The starting design is a 72-residue minibinder that rests its β-sheet against a protease inhibitor I42 family protein from Cyclobacteriaceae.

Target: MKTPMENRILEINENWHGQTVTLNKGDYLNIKLIENPSTGFSWEISEMDDTQFKVTEDTVSNQMKGEFGASIEKVIQLKALKSGISSLEIIYKRPWEKGSQENKIFIELVVQ

Starting design: DDDYFDDVDEFYTSDDDKYYTKEEIFDKFKDNYYYAYYGKYTSKDGDEYVHIVVIYENKNGNYSFRVYGVEI

Modelled complex:
């Protein structure tokens, strides 16, 4: 019997706003987000319990490797470290421009 | 393309809430740099901004990017 806490990789996207993701300790969560980096906007985590999760990857899709003038898929990967319930907030904005927020995603994260 | 960027002293990024010179930005990525976008735009309030998007290879062989910008 496999250990229940290994090798699960769950995936969510922008359409999961307002929803709950339930994970086991040791699971990974891939958050797939659409962005156009050439505009200076980027998805940034604005709220996360870093005792419960850590960011293990923050990458763009391999399919977009040679072209960054158009929309691409960004993947933020979190690893679940500790049981509990917390909020995840990710904001699409330009960091240098106050009031630049164009979009925001809220997810409730439950680690069992 | 670089004309406005040669006159700009420093660019902001949120990852450590600091300003960096263009030299400092590219020195940070000197070993894993892949490409950079340079941009200029006007906000809805009429303010002008420039930005640099640096695309780099992380240690896993995937790409990532960092954005830097400033009002001009």
């Amino acid at each position: 019997m496999k250990t229940p806490m290994e090798n699960r990789i769950l995936e969510i996207n922008e359409n999961w706003h307002g929803q709950t993701v339930t994970l086991n300790k040791g699971d990974y969560l891939n958050i797939k987000l659409i962005e156009n980096p050439s505009t200076g906007f980027s998805w940034e985590i604005s709220e996360m319990d870093d005792t419960q999760f850590k960011v293990t990857e923050d990458t763009v899709s391999n399919q977009m490797k040679g072209e960054f003038g158009a929309s691409i898929e960004k993947v933020i990967q979190l690893k679940a470290l500790k049981s509990g319930i917390s909020s995840l907030e990710i904001i699409y904005k330009r960091p240098w421009e106050k009031g630049s927020q164009e979009n925001k995603i809220f997810i409730e994260l439950v680690v069992q | 393309d670089d004309d406005y960027f040669d006159d700009v002293d420093e660019f902001y990024t949120s990852d450590d809430d600091k300003y960096y010179t263009k030299e400092e930005i590219f020195d940070k990525f000197k070993d894993n740099y892949y490409y950079a976008y340079y941009g200029k735009y006007t906000s809805k309030d009429g303010d002008e901004y420039v930005h640099i998007v640096v695309i780099y290879e992380n240690k896993n062989g995937n790409y990532s990017f960092r954005v830097y910008g400033v009002e001009i």

Binder strand 5 pairs with the target backbone at Val60. The face of the sheet covers the target's short helix at Pro37 to Thr39 and its loop at Arg94 to Glu97. All structures and binding outcomes here are predictions, with no affinity measurements behind them. Each variant is compared with its parent, the best design up to that point.

## Variant 1: S43D

S43D is predicted to impair binding. Binder Ser43, on strand 3, only grazes target Glu97, and the variant has no reliable pose. Repulsion between neighboring carboxylates is a possible cause.

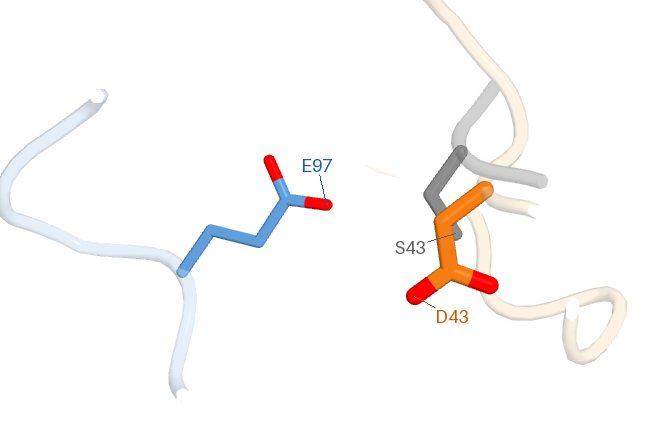
S43D beside target Glu97, with the old side chain gray, the new one orange and target residues blue. Each close-up shows one of several predicted models, with close polar atoms joined by dashes; a bond that most other predictions lack is treated as absent in the text.

## Variant 2: G69T

G69T is computed to be unfavorable. Binder Gly69, on strand 5, lightly touches target Trp96. With threonine, the complex cannot be modelled confidently; perhaps a side chain crowds the tryptophan.

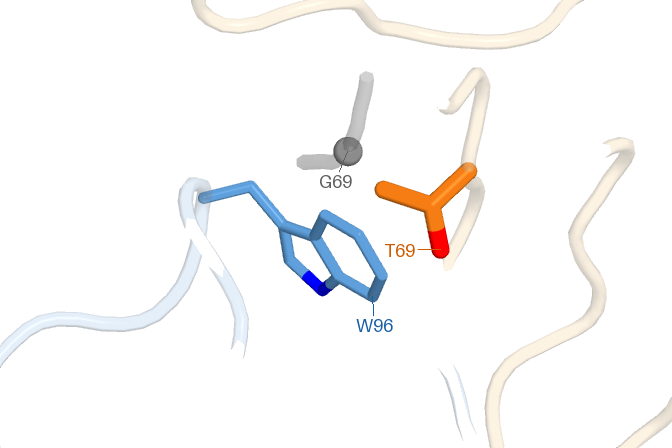
G69T near target Trp96.

## Variant 3: Y49I

The Y49I variant is expected to be a weaker binder. On strand 4, Tyr49 lies against target Trp96 and Glu97. Isoleucine yields no trustworthy pose, suggesting that a short, branched chain cannot replace the broad ring.

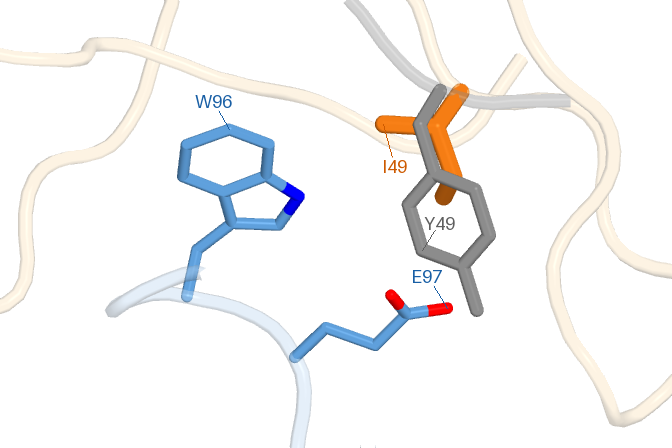
Y49I with target Trp96 and Glu97.

## Variant 4: F65I

F65I is predicted to improve binding. Phe65, on strand 5, touches target Glu35, Pro37, Ser42 and Val60, whereas isoleucine keeps just the nonpolar Pro37 and Val60. A compact, strand-favoring side chain may fit better here. This variant becomes the parent.

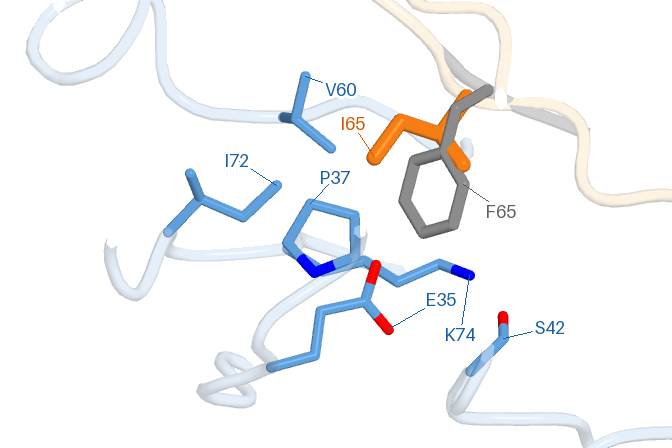
F65I among target Glu35, Pro37, Ser42 and Val60.

## Variant 5: N32D/H51F/V53S

N32D/H51F/V53S is computed to be strongly favorable. On strand 4, the parent's His51 touches target Thr39 and Trp96, and phenylalanine extends this to Ser38 and Gly40. Ser53 keeps valine's contact with target Pro37 and adds a hydrogen bond to its backbone. Binder loop position 32 has no lasting contact either way.

Broader packing and the new bond plausibly help, although no substitution is tested alone. All three are carried forward.

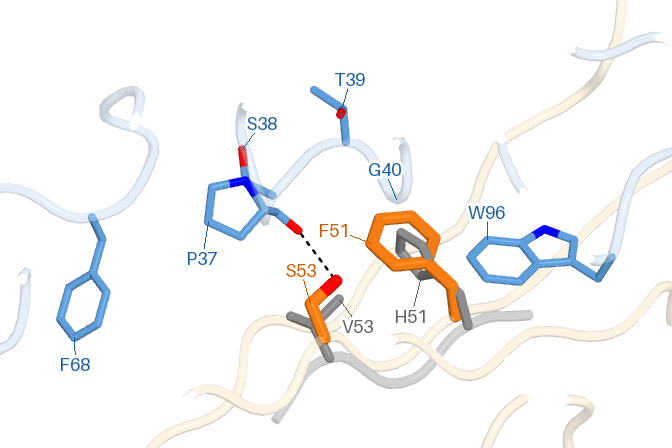
H51F and V53S with target Pro37 to Gly40 and Trp96.

## Variant 6: S43K/F51S

Binding is predicted to suffer with S43K/F51S. Lys43, like serine, merely brushes target Glu97, forming no salt bridge. Ser51 retains target Trp96 but gives up Ser38 to Gly40. Losing the ring is the likelier cause, though the two effects are not separated.

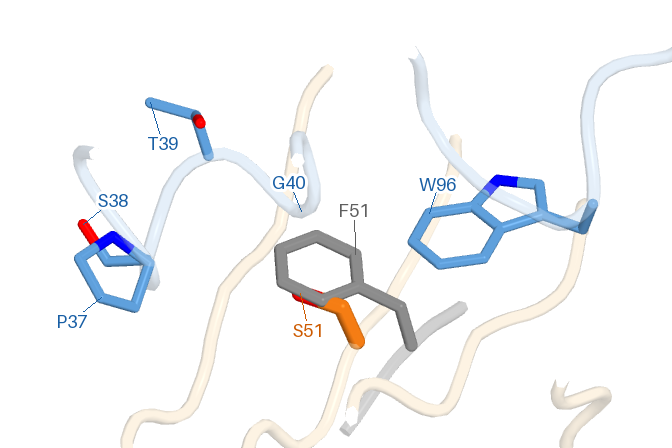
F51S with target Pro37 to Gly40 and Trp96.

## Variant 7: D2Y

D2Y is computed to be about neutral. Neither side chain at this position in binder helix 1 engages the target. Contacts shift elsewhere without net benefit, and the parent stays.

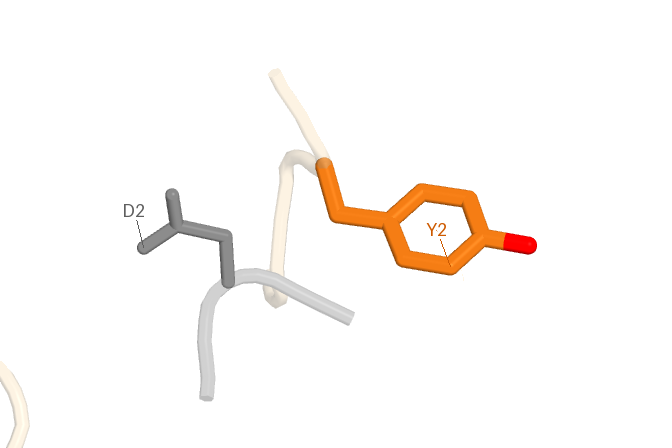
D2Y, with the old binder laid onto the new pose and no target residue close enough to draw.

## Variant 8: Y49R

With Y49R, a weaker binder is expected. Arginine could in principle pair with target Glu97, but it holds no steady contact, and tyrosine's packing on Trp96 and Glu97 disappears. As with isoleucine, the missing ring seems to matter.

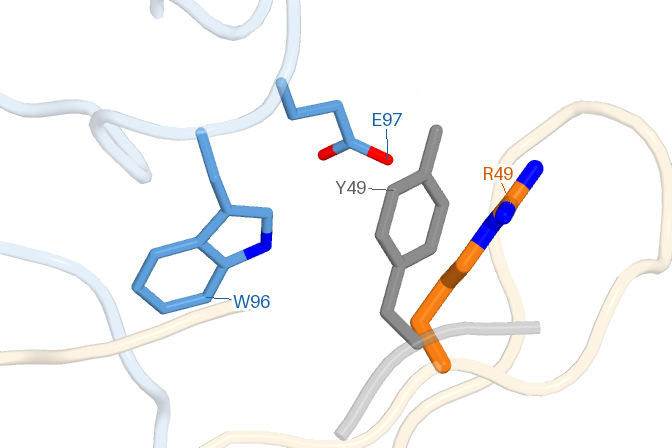
Y49R with target Trp96 and Glu97.

## Variant 9: Y33F/I52L

Y33F/I52L is expected to give a stronger binder. Neither binder position, 33 in a loop or 52 on strand 4, holds a target contact before or after. Elsewhere, binder Asn60 gains a hydrogen bond to target Glu57 while other contacts fade, so the interface offers no clear explanation. The pair enters the parent.

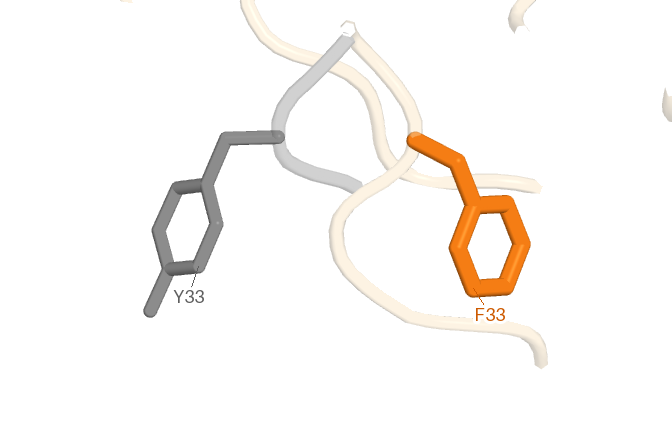
Y33F, with the old binder laid onto the new pose and no target residue close enough to draw.

## Variant 10: Y41Q/S64N

Y41Q/S64N is predicted to impair binding severely. Tyr41, on strand 3, packs against target Arg94 and hydrogen-bonds to Trp96 and Glu97. Glutamine trades all this for a bond to the backbone of target Ser38. Asn64, on strand 5, preserves serine's bond to the target Asp58 backbone and adds packing, so suspicion falls mainly on position 41.

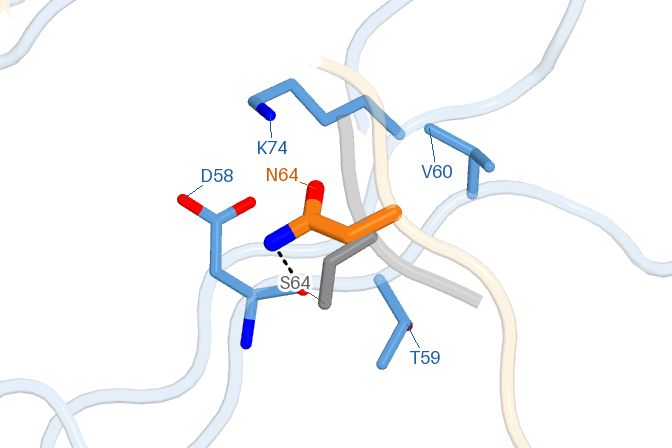
S64N with target Asp58, Thr59, Val60 and Lys74.

## Variant 11: Y41D/V67F/G69Y

Y41D/V67F/G69Y is computed to be highly unfavorable. Asp41 forms a salt bridge with target Arg94, but loses tyrosine's hydrogen bonds and sits near the like charge of Glu97. On strand 5, Phe67 lacks valine's contact with target Trp96, while Tyr69 packs against Pro95 and Trp96.

Binder Tyr12 and Ser14 also lose contacts, so the added rings may crowd this area. Blame cannot be assigned to one substitution.

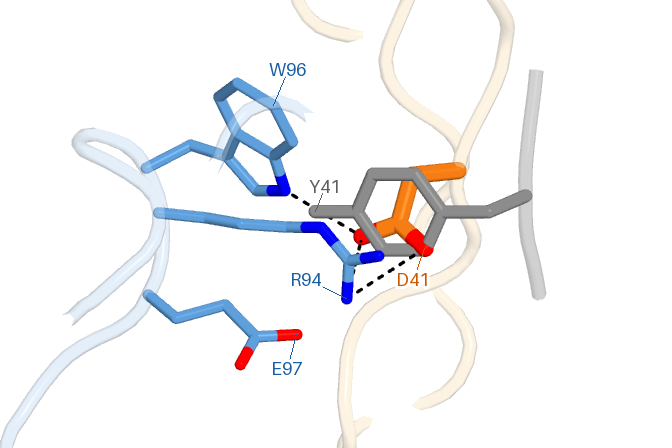
Y41D with target Arg94, Trp96 and Glu97.

## Variant 12: I65L

I65L is predicted to weaken binding. In the current parent, Ile65 rests on target Val60; leucine touches Pro37 instead. Since the two are isomers and phenylalanine also trails isoleucine, branching at the β-carbon may be what suits this strand position.

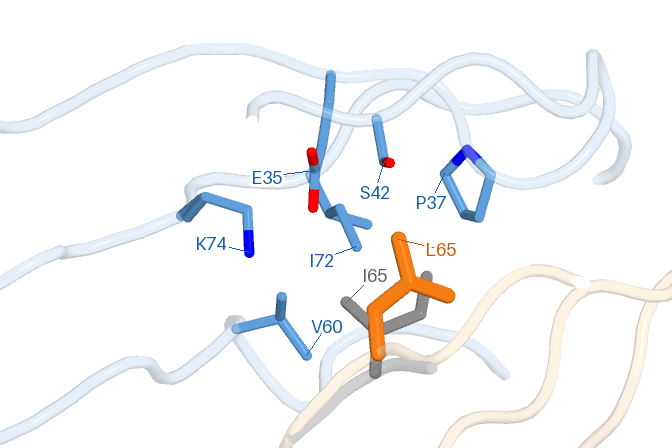
I65L among target Glu35, Pro37, Ser42 and Val60.

## Variant 13: Y37R

A much weaker binder is expected from Y37R. Tyr37, on strand 3, covers target Pro37 and Ser38. Arginine hydrogen-bonds to target Ser38 and the Gly69 backbone but leaves Pro37. Polar bonds from a flexible chain apparently do not repay the loss of ring-on-proline packing.

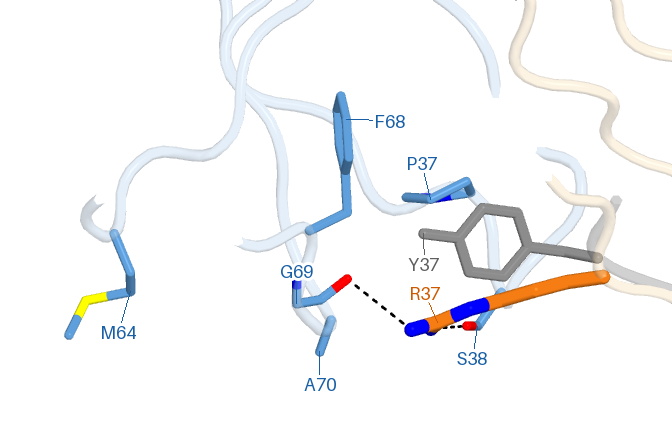
Y37R with target Pro37, Ser38, Phe68 and Gly69.

## Variant 14: S43H

S43H is computed to be unfavorable. Histidine skims target Glu97 much as serine does, so the contacts leave the result unexplained. With aspartate and, in combination, lysine also faring worse, small size may be preferred.

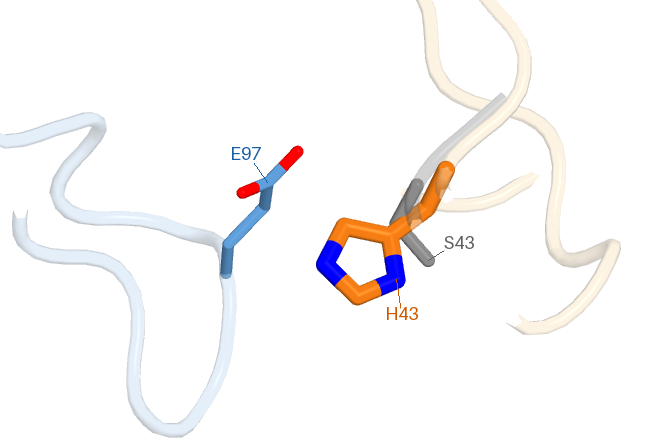
S43H beside target Glu97.

## Variant 15: Y12I

The prediction for Y12I is impaired binding. Tyr12, on strand 1, spans target Pro95 and Trp96, while isoleucine reaches only the tryptophan. Here too, an aromatic ring seems useful for covering a proline.

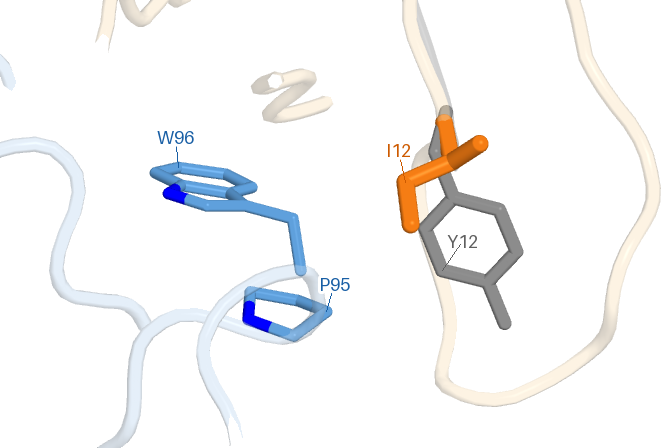
Y12I with target Pro95 and Trp96.

## Variant 16: Y35K/N58Y

Y35K/N58Y is expected to be a weaker binder. On strand 3, Tyr35 has no steady partner, and lysine only grazes target Phe68. On strand 4, tyrosine loses Asn58's faint contact with target Glu57 and Thr59. Binder Asn60, Asn62 and Ser64 also release target Glu57 to Thr59, suggesting a disturbed strand edge.

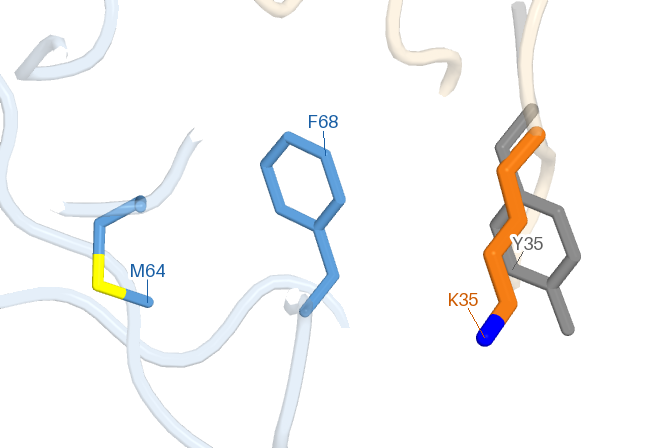
Y35K near target Met64 and Phe68.

## Variant 17: Y34H/N60Q

Y34H/N60Q leaves predicted binding essentially unchanged. His34, on strand 3, turns a glancing contact with target Asn62 into a hydrogen bond, while Gln60 drops the binder loop's bond to target Glu57. The effects may cancel, or both may be minor. The parent is retained.

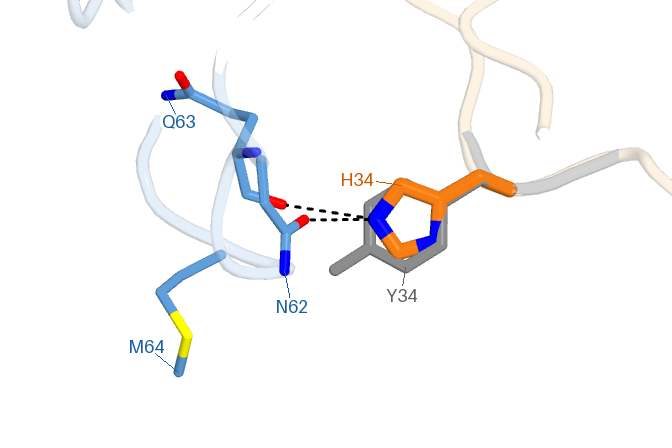
Y34H with target Asn62, Gln63 and Met64.

## Variant 18: Y41R/F51T/S64F

Y41R/F51T/S64F is predicted to impair binding greatly. No dependable pose emerges, so the new contacts are unknown. The variant removes both rings at binder positions 41 and 51, which meet target Trp96, and replaces the serine bonded to the target Asp58 backbone. Any of these could contribute.

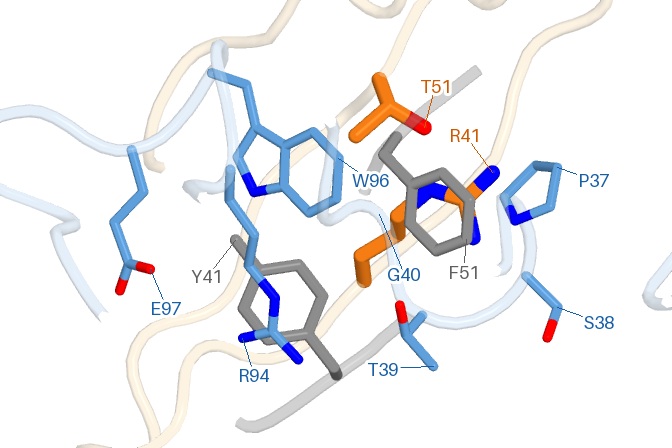
F51T and Y41R with target Pro37 to Gly40, Arg94, Trp96 and Glu97.

## Variant 19: Y41I

Y41I is computed to be very unfavorable. Isoleucine packs against target Arg94 and Trp96 but cannot make tyrosine's hydrogen bonds to Trp96 and Glu97. This lone substitution suggests that packing is not enough, and fits the large losses in every other variant lacking Tyr41.

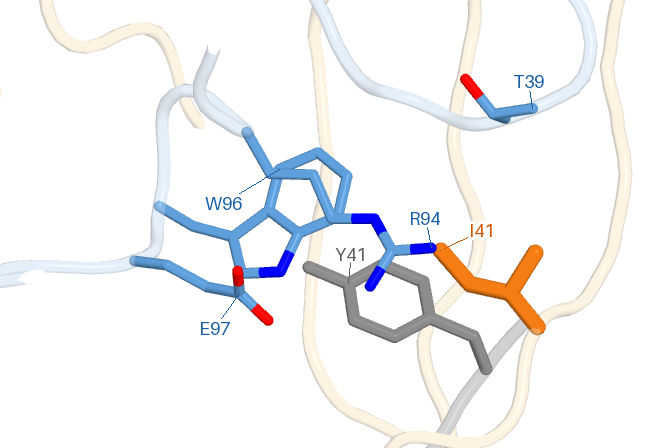
Y41I with target Thr39, Arg94, Trp96 and Glu97.

## What the target asks of a binder

The best design is variant 9, which carries N32D/Y33F/H51F/I52L/V53S/F65I. It is expected to be a much stronger binder than the start, and its interface is modelled with confidence.

Final design: DDDYFDDVDEFYTSDDDKYYTKEEIFDKFKDDFYYAYYGKYTSKDGDEYVFLSVIYENKNGNYSIRVYGVEI

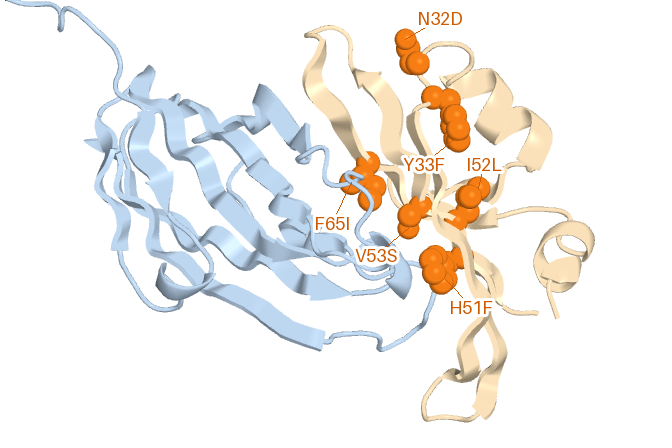
The final complex, with the target pale blue, the binder pale orange and side chains that differ from the start as orange spheres.

The predictions favor aromatic rings around the target's Arg94 to Glu97 loop: binder Tyr12, Tyr49 and especially Tyr41, which combines packing with hydrogen bonding. Over the target's short helix they favor binder Tyr37, along with Phe51 and a small, hydrogen-bonding Ser53, though those two are supported only in combination.

Along binder strand 5, the favored design pairs Tyr63 with the backbone of target Val60, bonds Ser64 to the backbone of target Asp58, and packs a β-branched Ile65 against target Val60. Binder Val67 covers target Pro95 and Trp96.

The predictions argue against enlarging binder Ser43 or Gly69, placing an acid beside target Glu97, or exchanging the interface tyrosines for aliphatic or charged side chains, even where the exchange adds a hydrogen bond.